User: The target is the metallo-beta-lactamase domain-containing protein from Panagrolaimus davidi.

Target sequence: MLLLFQSNSTFLTPNVKIIKTPGHTSEDISVIVSNTDKYGTIAISGDIFISDKDIDFPMMWKKFSHDIHEQEHSRRELICAANFIVPGHGKVFKVSSEIKNGVNCGNNENGRNHGFSRGRFN

Starting binder: MSDDEGLSPAERLVREIAALLRSMSPDEQVDVLAEAYGEELPGVRPAGSFLKEAARTALARRRRRRRRAS

Model: Every structure and binding outcome discussed here is a computational prediction, not a measurement.

User: What do Arg45Gln and Thr57Val do to the binder?

Model: Predicted affinity rises, and this mutant becomes the incumbent. In the binder's loop, Arg45 has no stable contact, whereas Gln45 grazes target Ile29. Position 57, in helix 3, stays off the interface. So small a change in contacts hardly explains the gain.

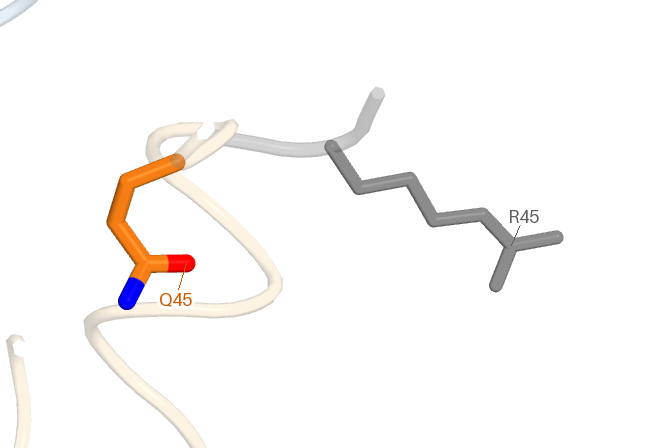
Arg45Gln, with the old binder overlaid on the new pose and no target residue near enough to draw; close-ups show old side chains gray, new ones orange and target residues blue. These views use one predicted model apiece and draw its polar contacts as dashes; the text goes by what most predictions agree on, which may be fewer bonds.

User: And adding Ile17Leu, Ala18Ser, Tyr37Met and Pro46Asn?

Model: The mutant is more likely to bind, by the model, so all four are carried into the new incumbent. In helix 1, Ser18 adds a hydrogen bond to the backbone of target Leu12, which Leu17 brushes just as isoleucine does. In helix 2, Met37 gives up tyrosine's packing and backbone hydrogen bond with target Ile29 but still rests against Ile44 and Gly46. Asn46 lightly meets target Glu27 and Ile29. The new hydrogen bond and the flexible, nonpolar methionine may both help, but neither is tested alone.

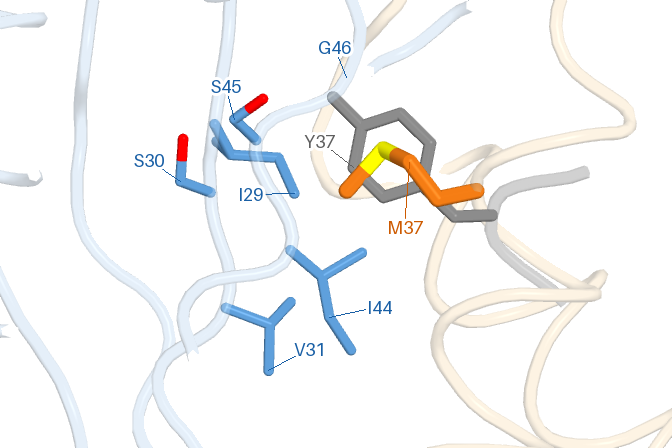
Tyr37Met beside target Ile29, Val31, Ile44 and Gly46.

User: How about Val14Ile with Gly43Arg?

Model: Predicted affinity holds steady, and the incumbent stays. Ile14 adds a faint touch on target Leu4 to the one on Leu12, while Arg43 loses glycine's marginal contacts with target His24, Thr25 and Asp47. Binder Asn46 settles against target Glu27, and binder Pro42 leaves target His89. These contacts appear peripheral.

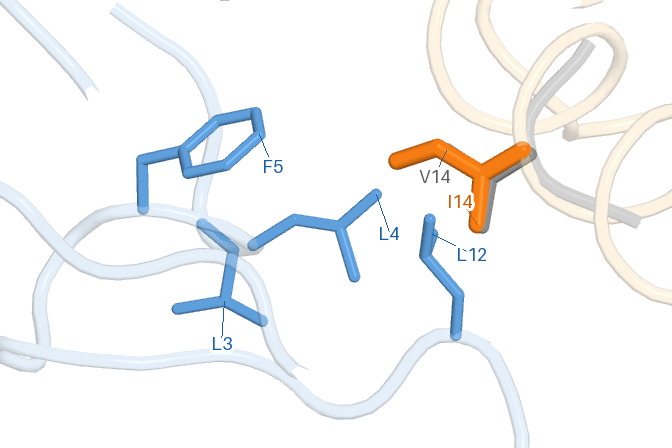
Val14Ile near target Leu4 and Leu12.

User: What about Leu59Glu and Arg61Phe?

Model: By the model, binding is about as likely as before, so neither is kept. Both helix 3 positions lack stable target contacts before and after, which probably explains their tolerance of such different chemistry.

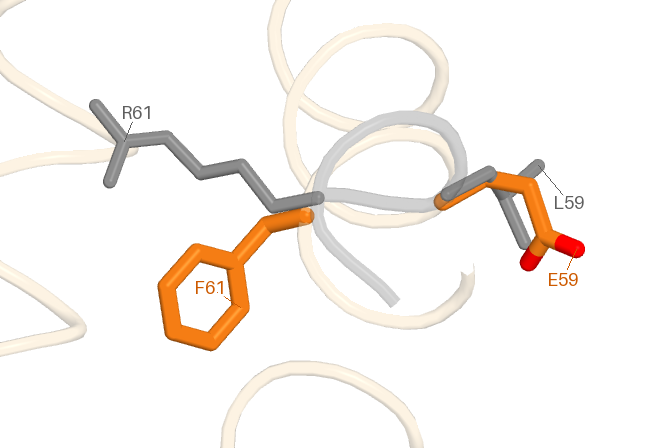
Leu59Glu and Arg61Phe, with no target residue close enough to draw.

User: What follows from Pro26Val, Asp27Gln, Gly43Ser and Leu51Ile?

Model: Predicted affinity falls sharply, and the incumbent stands. Binder Asp27, early in helix 2, lies against the target's Thr36, Asp37 and Lys38 and hydrogen-bonds to the backbone of the latter two. Gln27 trades all that for packing and a hydrogen bond with target Tyr39. Val26 keeps target Thr36 but loses Asn35, and binder Gln29 loses its hydrogen bond to target Asn15. Ser43 and Ile51 gain packing on target Glu27 and Leu12 respectively, apparently too little to offset the loosened hold on the target's loops.

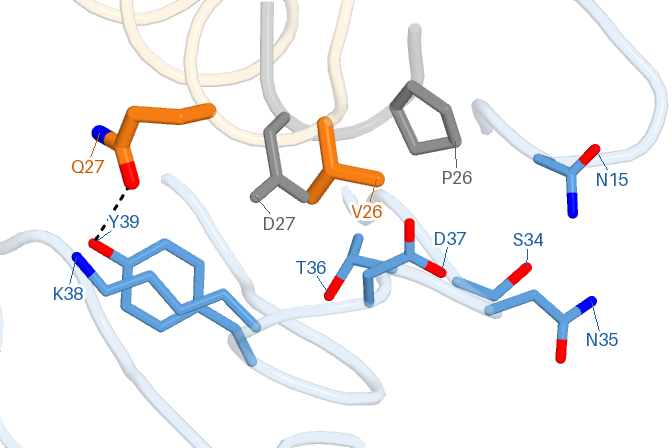
Pro26Val and Asp27Gln by target Asn35, Thr36, Asp37, Lys38 and Tyr39.

User: And Asp27Asn, Met37Val, Gly43Gln and Val44Glu?

Model: This mutant is far less likely to bind, by the model, and is dropped. Asn27 removes the like-charge pairing with target Asp37, yet retains only the hydrogen bond to that residue's backbone. The shorter Val37 reaches target Ile44 but not Gly46, and Gln43 and Glu44 make no lasting contact. Aspartate's backbone bonds may be worth more than its charge repulsion costs.

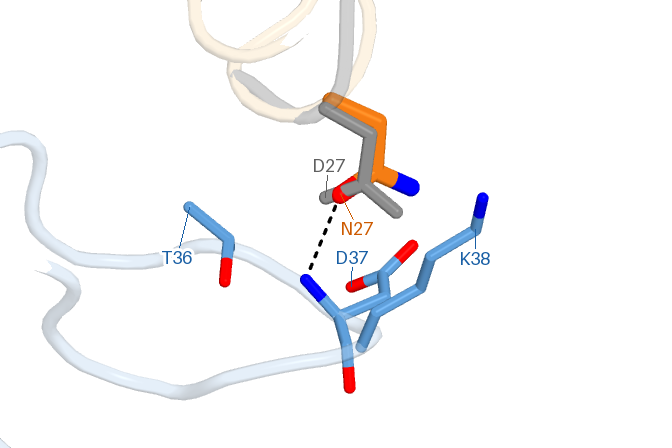
Asp27Asn facing target Thr36, Asp37 and Lys38.

User: What happens with Ser23Gln and Ala47Arg?

Model: Predicted affinity is essentially unchanged, leaving the incumbent in place. Position 23 stays clear of the target, and Arg47 only skims target Glu27 in addition to Ile29. Binder Met37 gains packing on target Ile29, while binder Arg22 slips off target Thr13, with no evident net cost.

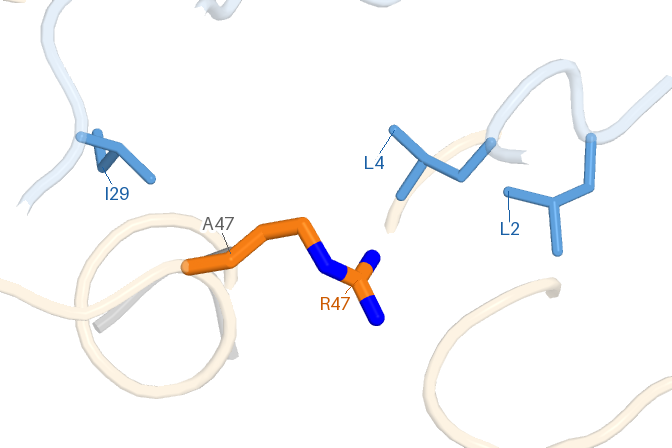
Ala47Arg near target Leu2, Leu4 and Ile29.

User: How do Ser18Ala, Leu21Phe, Asp27Ser and Gln29Tyr fare?

Model: Predicted affinity falls steeply, so none is retained. The pose shifts, Ala18 cannot make serine's hydrogen bond to target Leu12, and Ser27 loses aspartate's whole hold on the target loop. Phe21 still sits against target Leu12 and Thr13, and Tyr29 still bonds to target Asn15. The lost backbone bonds are plausible causes, though the added bulk could also displace the binder.

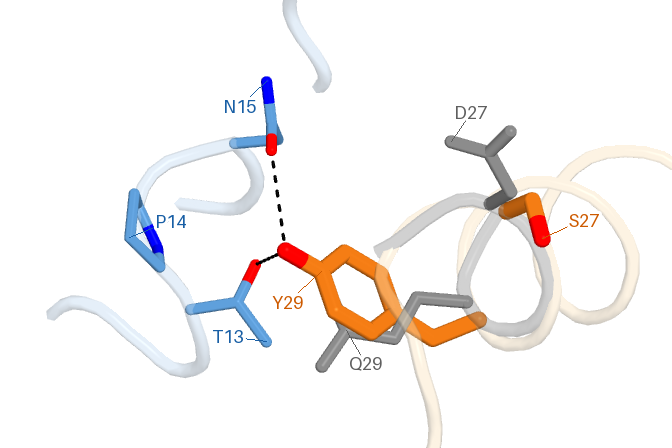
Asp27Ser and Gln29Tyr near target Thr13, Pro14 and Asn15, with the old binder overlaid on the new pose.

User: What about Glu5Ala with Val14Ile?

Model: The model finds binding neither more nor less likely, and the incumbent remains. Loop position 5 has no stable contact either way, and Ile14 merely brushes target Met1 and Leu12. Again the extra methyl group seems to matter little.

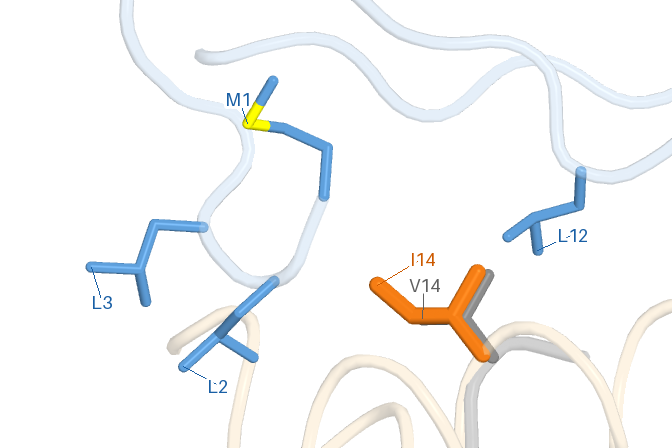
Val14Ile near target Met1, Leu2, Leu3 and Leu12.

User: And Leu21Asn, Asp27Tyr, Gly43Leu and Asn46Arg?

Model: Binding becomes much less likely, by the model, and the mutant is set aside. It has no reliable pose, so its contacts are unknown. Polar asparagine replaces the leucine lying against target Leu12 and Thr13, and a bulky ring replaces the hydrogen-bonding Asp27. These seem likelier causes than the lightly engaged loop positions 43 and 46.

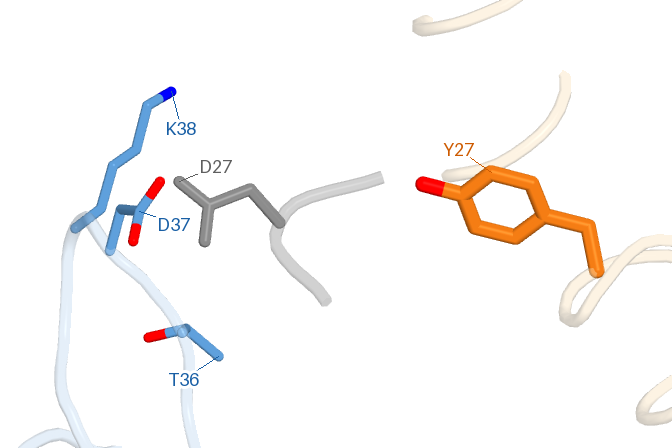
Asp27Tyr by target Thr36, Asp37 and Lys38, with the mutant overlaid on the incumbent's pose.

User: What do Leu21Trp, Val30Arg, Met37Val and Leu51Val give?

Model: A large fall in predicted affinity, with no dependable pose, so the incumbent stays. Binder Val30 nestles against target Val33 and Ile42, a nonpolar strand surface that should suit a long, charged arginine poorly. Trp21 may crowd target Leu12 and Thr13, while both new valines shorten side chains that reach the target.

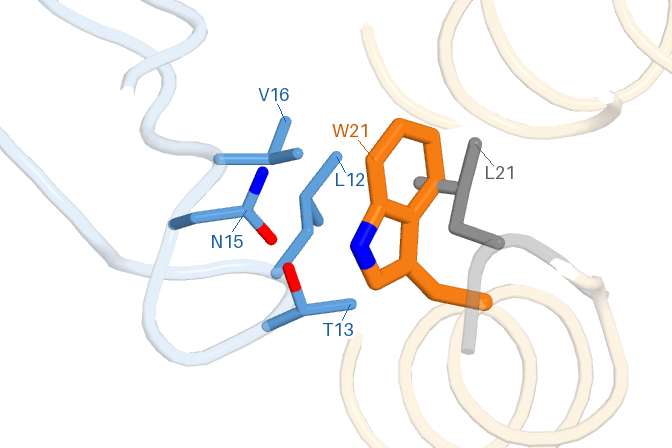
Leu21Trp near target Leu12, Thr13, Asn15 and Val16, with the mutant overlaid on the incumbent's pose.

User: How about Leu21Ala, Asp27Asn, Gln29Tyr and Val30Ile?

Model: By the model, this mutant is far less likely to bind, and it is discarded. It cannot be placed with confidence. Alanine removes most of the side chain covering target Leu12 and Thr13, and the other replacements alter neighboring helix 2 contacts together, so even the conservative ones cannot be judged separately.

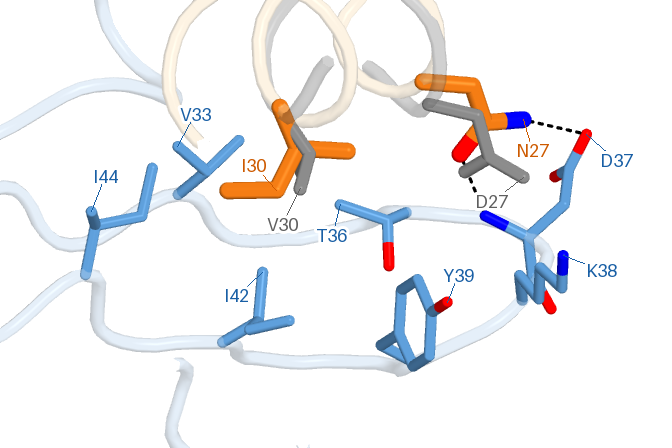
Asp27Asn and Val30Ile with target Val33, Thr36, Asp37, Lys38 and Ile42.

User: What comes of Pro26Leu, Gln29Glu, Asn46Glu and Leu51Met?

Model: Predicted affinity falls, and the incumbent is kept. Glu29 loses glutamine's hydrogen bond to target Asn15, Glu46 puts a negative charge near target Glu27, and binder Asp27 slips off target Thr36. Leu26 adds packing on target Asn15, and Met51 on target Phe5 and Ile18, but the lost bond and the repulsion may outweigh these gains.

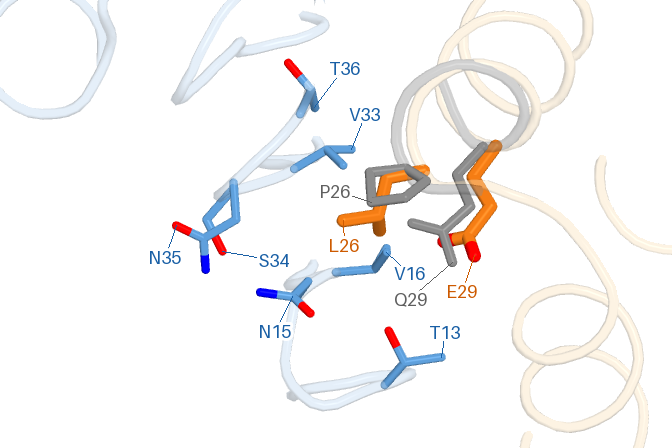
Pro26Leu and Gln29Glu near target Thr13, Asn15, Val16, Asn35 and Thr36.

User: And Arg22Glu, Asp27His, Val30Gly and Gly43Pro?

Model: Predicted affinity falls a long way, and none is adopted. No trustworthy pose emerges. Glycine removes the side chain touching target Val33 and Ile42 and tends to destabilize helices, while histidine probably cannot reproduce aspartate's backbone bonds. Glu22 also reverses a charge beside target Thr13, and Pro43 stiffens the binder's loop.

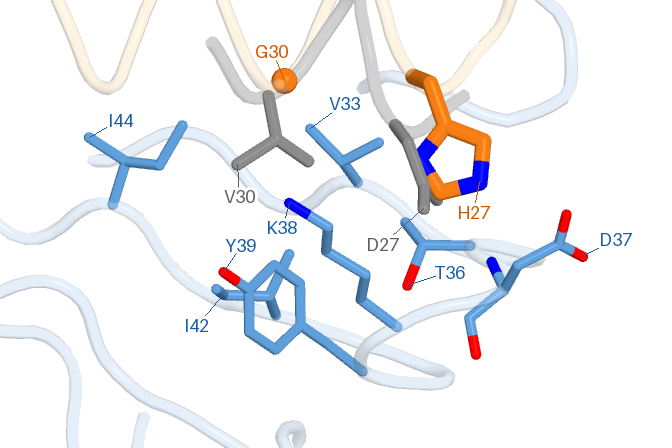
Asp27His and Val30Gly near target Val33, Asp37, Lys38 and Ile42, with the mutant overlaid on the incumbent's pose.

User: What about Leu21Phe, Gln29Arg, Val30Pro and Ala47Ser?

Model: The model makes binding far less likely, so the incumbent holds. The pose is again too uncertain to read. Proline at 30 could kink helix 2 where it meets target Val33 and Ile42, and Phe21 and Arg29 enlarge the residues facing target Leu12 and Asn15. Ser47 alters only a glancing contact with target Ile29.

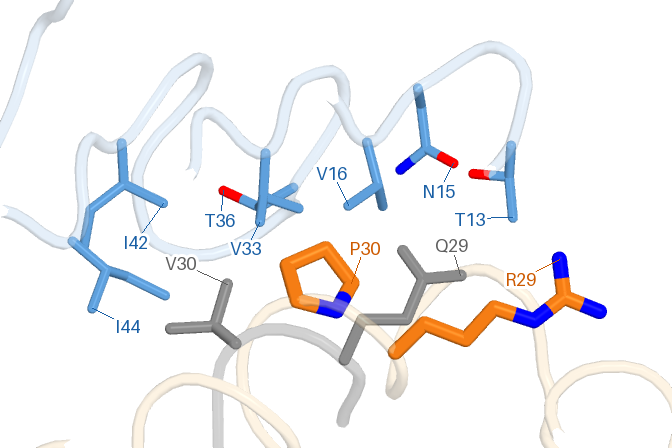
Val30Pro and Gln29Arg near target Asn15, Val33 and Ile42, with the mutant overlaid on the incumbent's pose.

User: How does Leu21Val with Leu51Gln turn out?

Model: Predicted affinity falls heavily, and the pair is rejected. Val21 loses target Leu12 and only grazes Thr13, while polar Gln51 gives up leucine's light contacts with target Leu12 and Ile18. As the pose shifts, binder Ser18 and Met37 gain packing on target Leu12 and Val31, but Met37 leaves target Gly46 and binder Phe50 leaves target Ile18. The two leucines may jointly seat the binder on this hydrophobic patch.

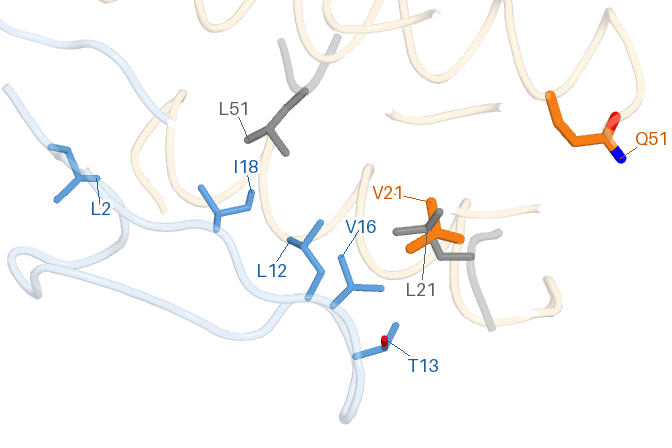
Leu21Val and Leu51Gln by target Leu12, Thr13, Val16 and Ile18.

User: And Asp27Thr, Val30Ile, Leu33Tyr and Ala34Met?

Model: This mutant is much less likely to bind, by the model, and is not kept. It adopts a different pose, with Thr27 detached and Ile30 moved from target Val33 and Ile42 to Asn15, Asn35 and Thr36. Positions 33 and 34, previously in light contact with the target's strands, now press in: Tyr33 against target Leu12, Val16 and Val33, and Met34 against Thr36, Tyr39 and Ile42. The added bulk may prevent the original fit.

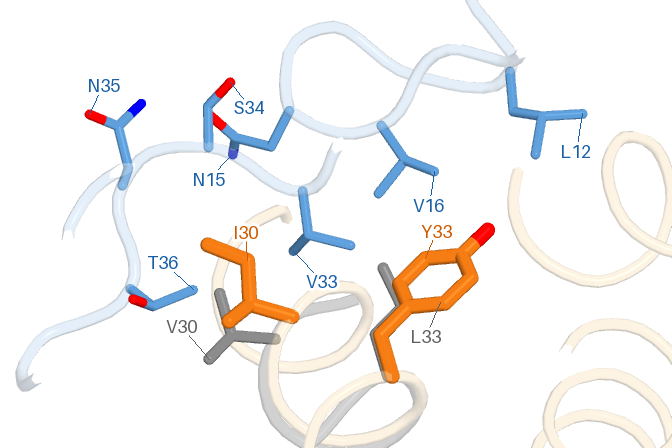
Val30Ile and Leu33Tyr near target Leu12, Asn15, Val33 and Thr36, with the old binder overlaid on the new pose.

User: What do Gln29Trp and Pro42Tyr do?

Model: Predicted affinity falls markedly, and the incumbent stays. Trp29 lies against target Asn15, Val16 and Val33 without glutamine's hydrogen bond, while binder Arg22 and Asp27 come off target Thr13 and Thr36. Tyr42 loses proline's contact with target His89, but that also vanishes in mutants with unchanged predictions, making tryptophan the likelier, though unproven, cause.

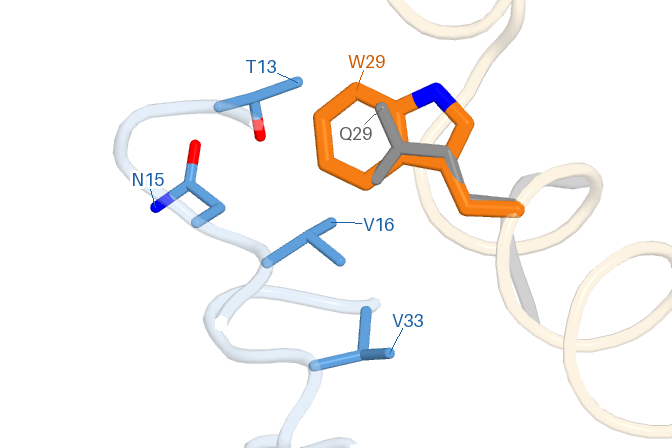
Gln29Trp by target Thr13, Asn15, Val16 and Val33.

User: Which design is best overall?

Model: The incumbent, carrying Ile17Leu, Ala18Ser, Tyr37Met, Arg45Gln, Pro46Asn and Thr57Val. It has a confidently modelled interface and higher predicted affinity than the start.

Final binder: MSDDEGLSPAERLVRELSALLRSMSPDEQVDVLAEAMGEELPGVQNAGSFLKEAARVALARRRRRRRRAS

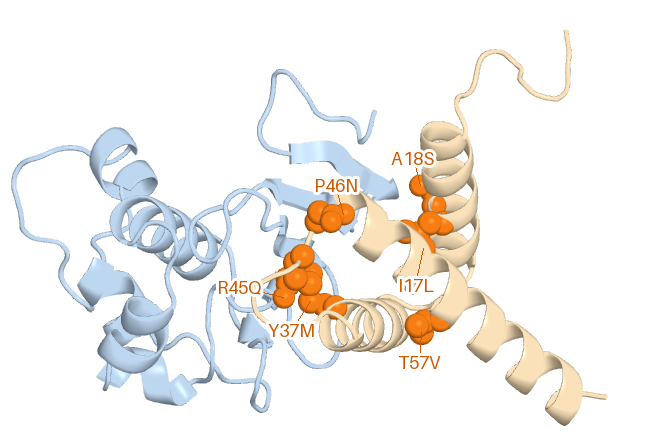
The final complex, with the target pale blue, the binder pale orange and side chains that differ from the start as orange spheres.

User: What does this target want from a binder?

Model: The predictions favor well-fitted nonpolar side chains over the target's strands: binder Leu21 on target Leu12 and Thr13, Val30 on Val33 and Ile42, Met37 on Ile44 and Gly46, and Phe50 on Ile18, Ile29 and Val31, with binder Leu51 alongside. Around these they favor compact hydrogen-bonding residues: binder Ser18 to the target's Leu12 backbone, Gln29 to Asn15, and Asp27 to the Asp37 and Lys38 backbone, with binder Pro26 resting on the same target loop.

Every mutant altering binder position 21, 27, 29 or 30 loses predicted affinity, although replacements always come in groups, so individual roles are inferred. The predictions argue against resizing those residues, putting charge, glycine or proline at 30, adding bulk at 33 and 34, or placing an acid near target Glu27. Binder positions 5, 14, 23, 47, 59 and 61 appear more forgiving.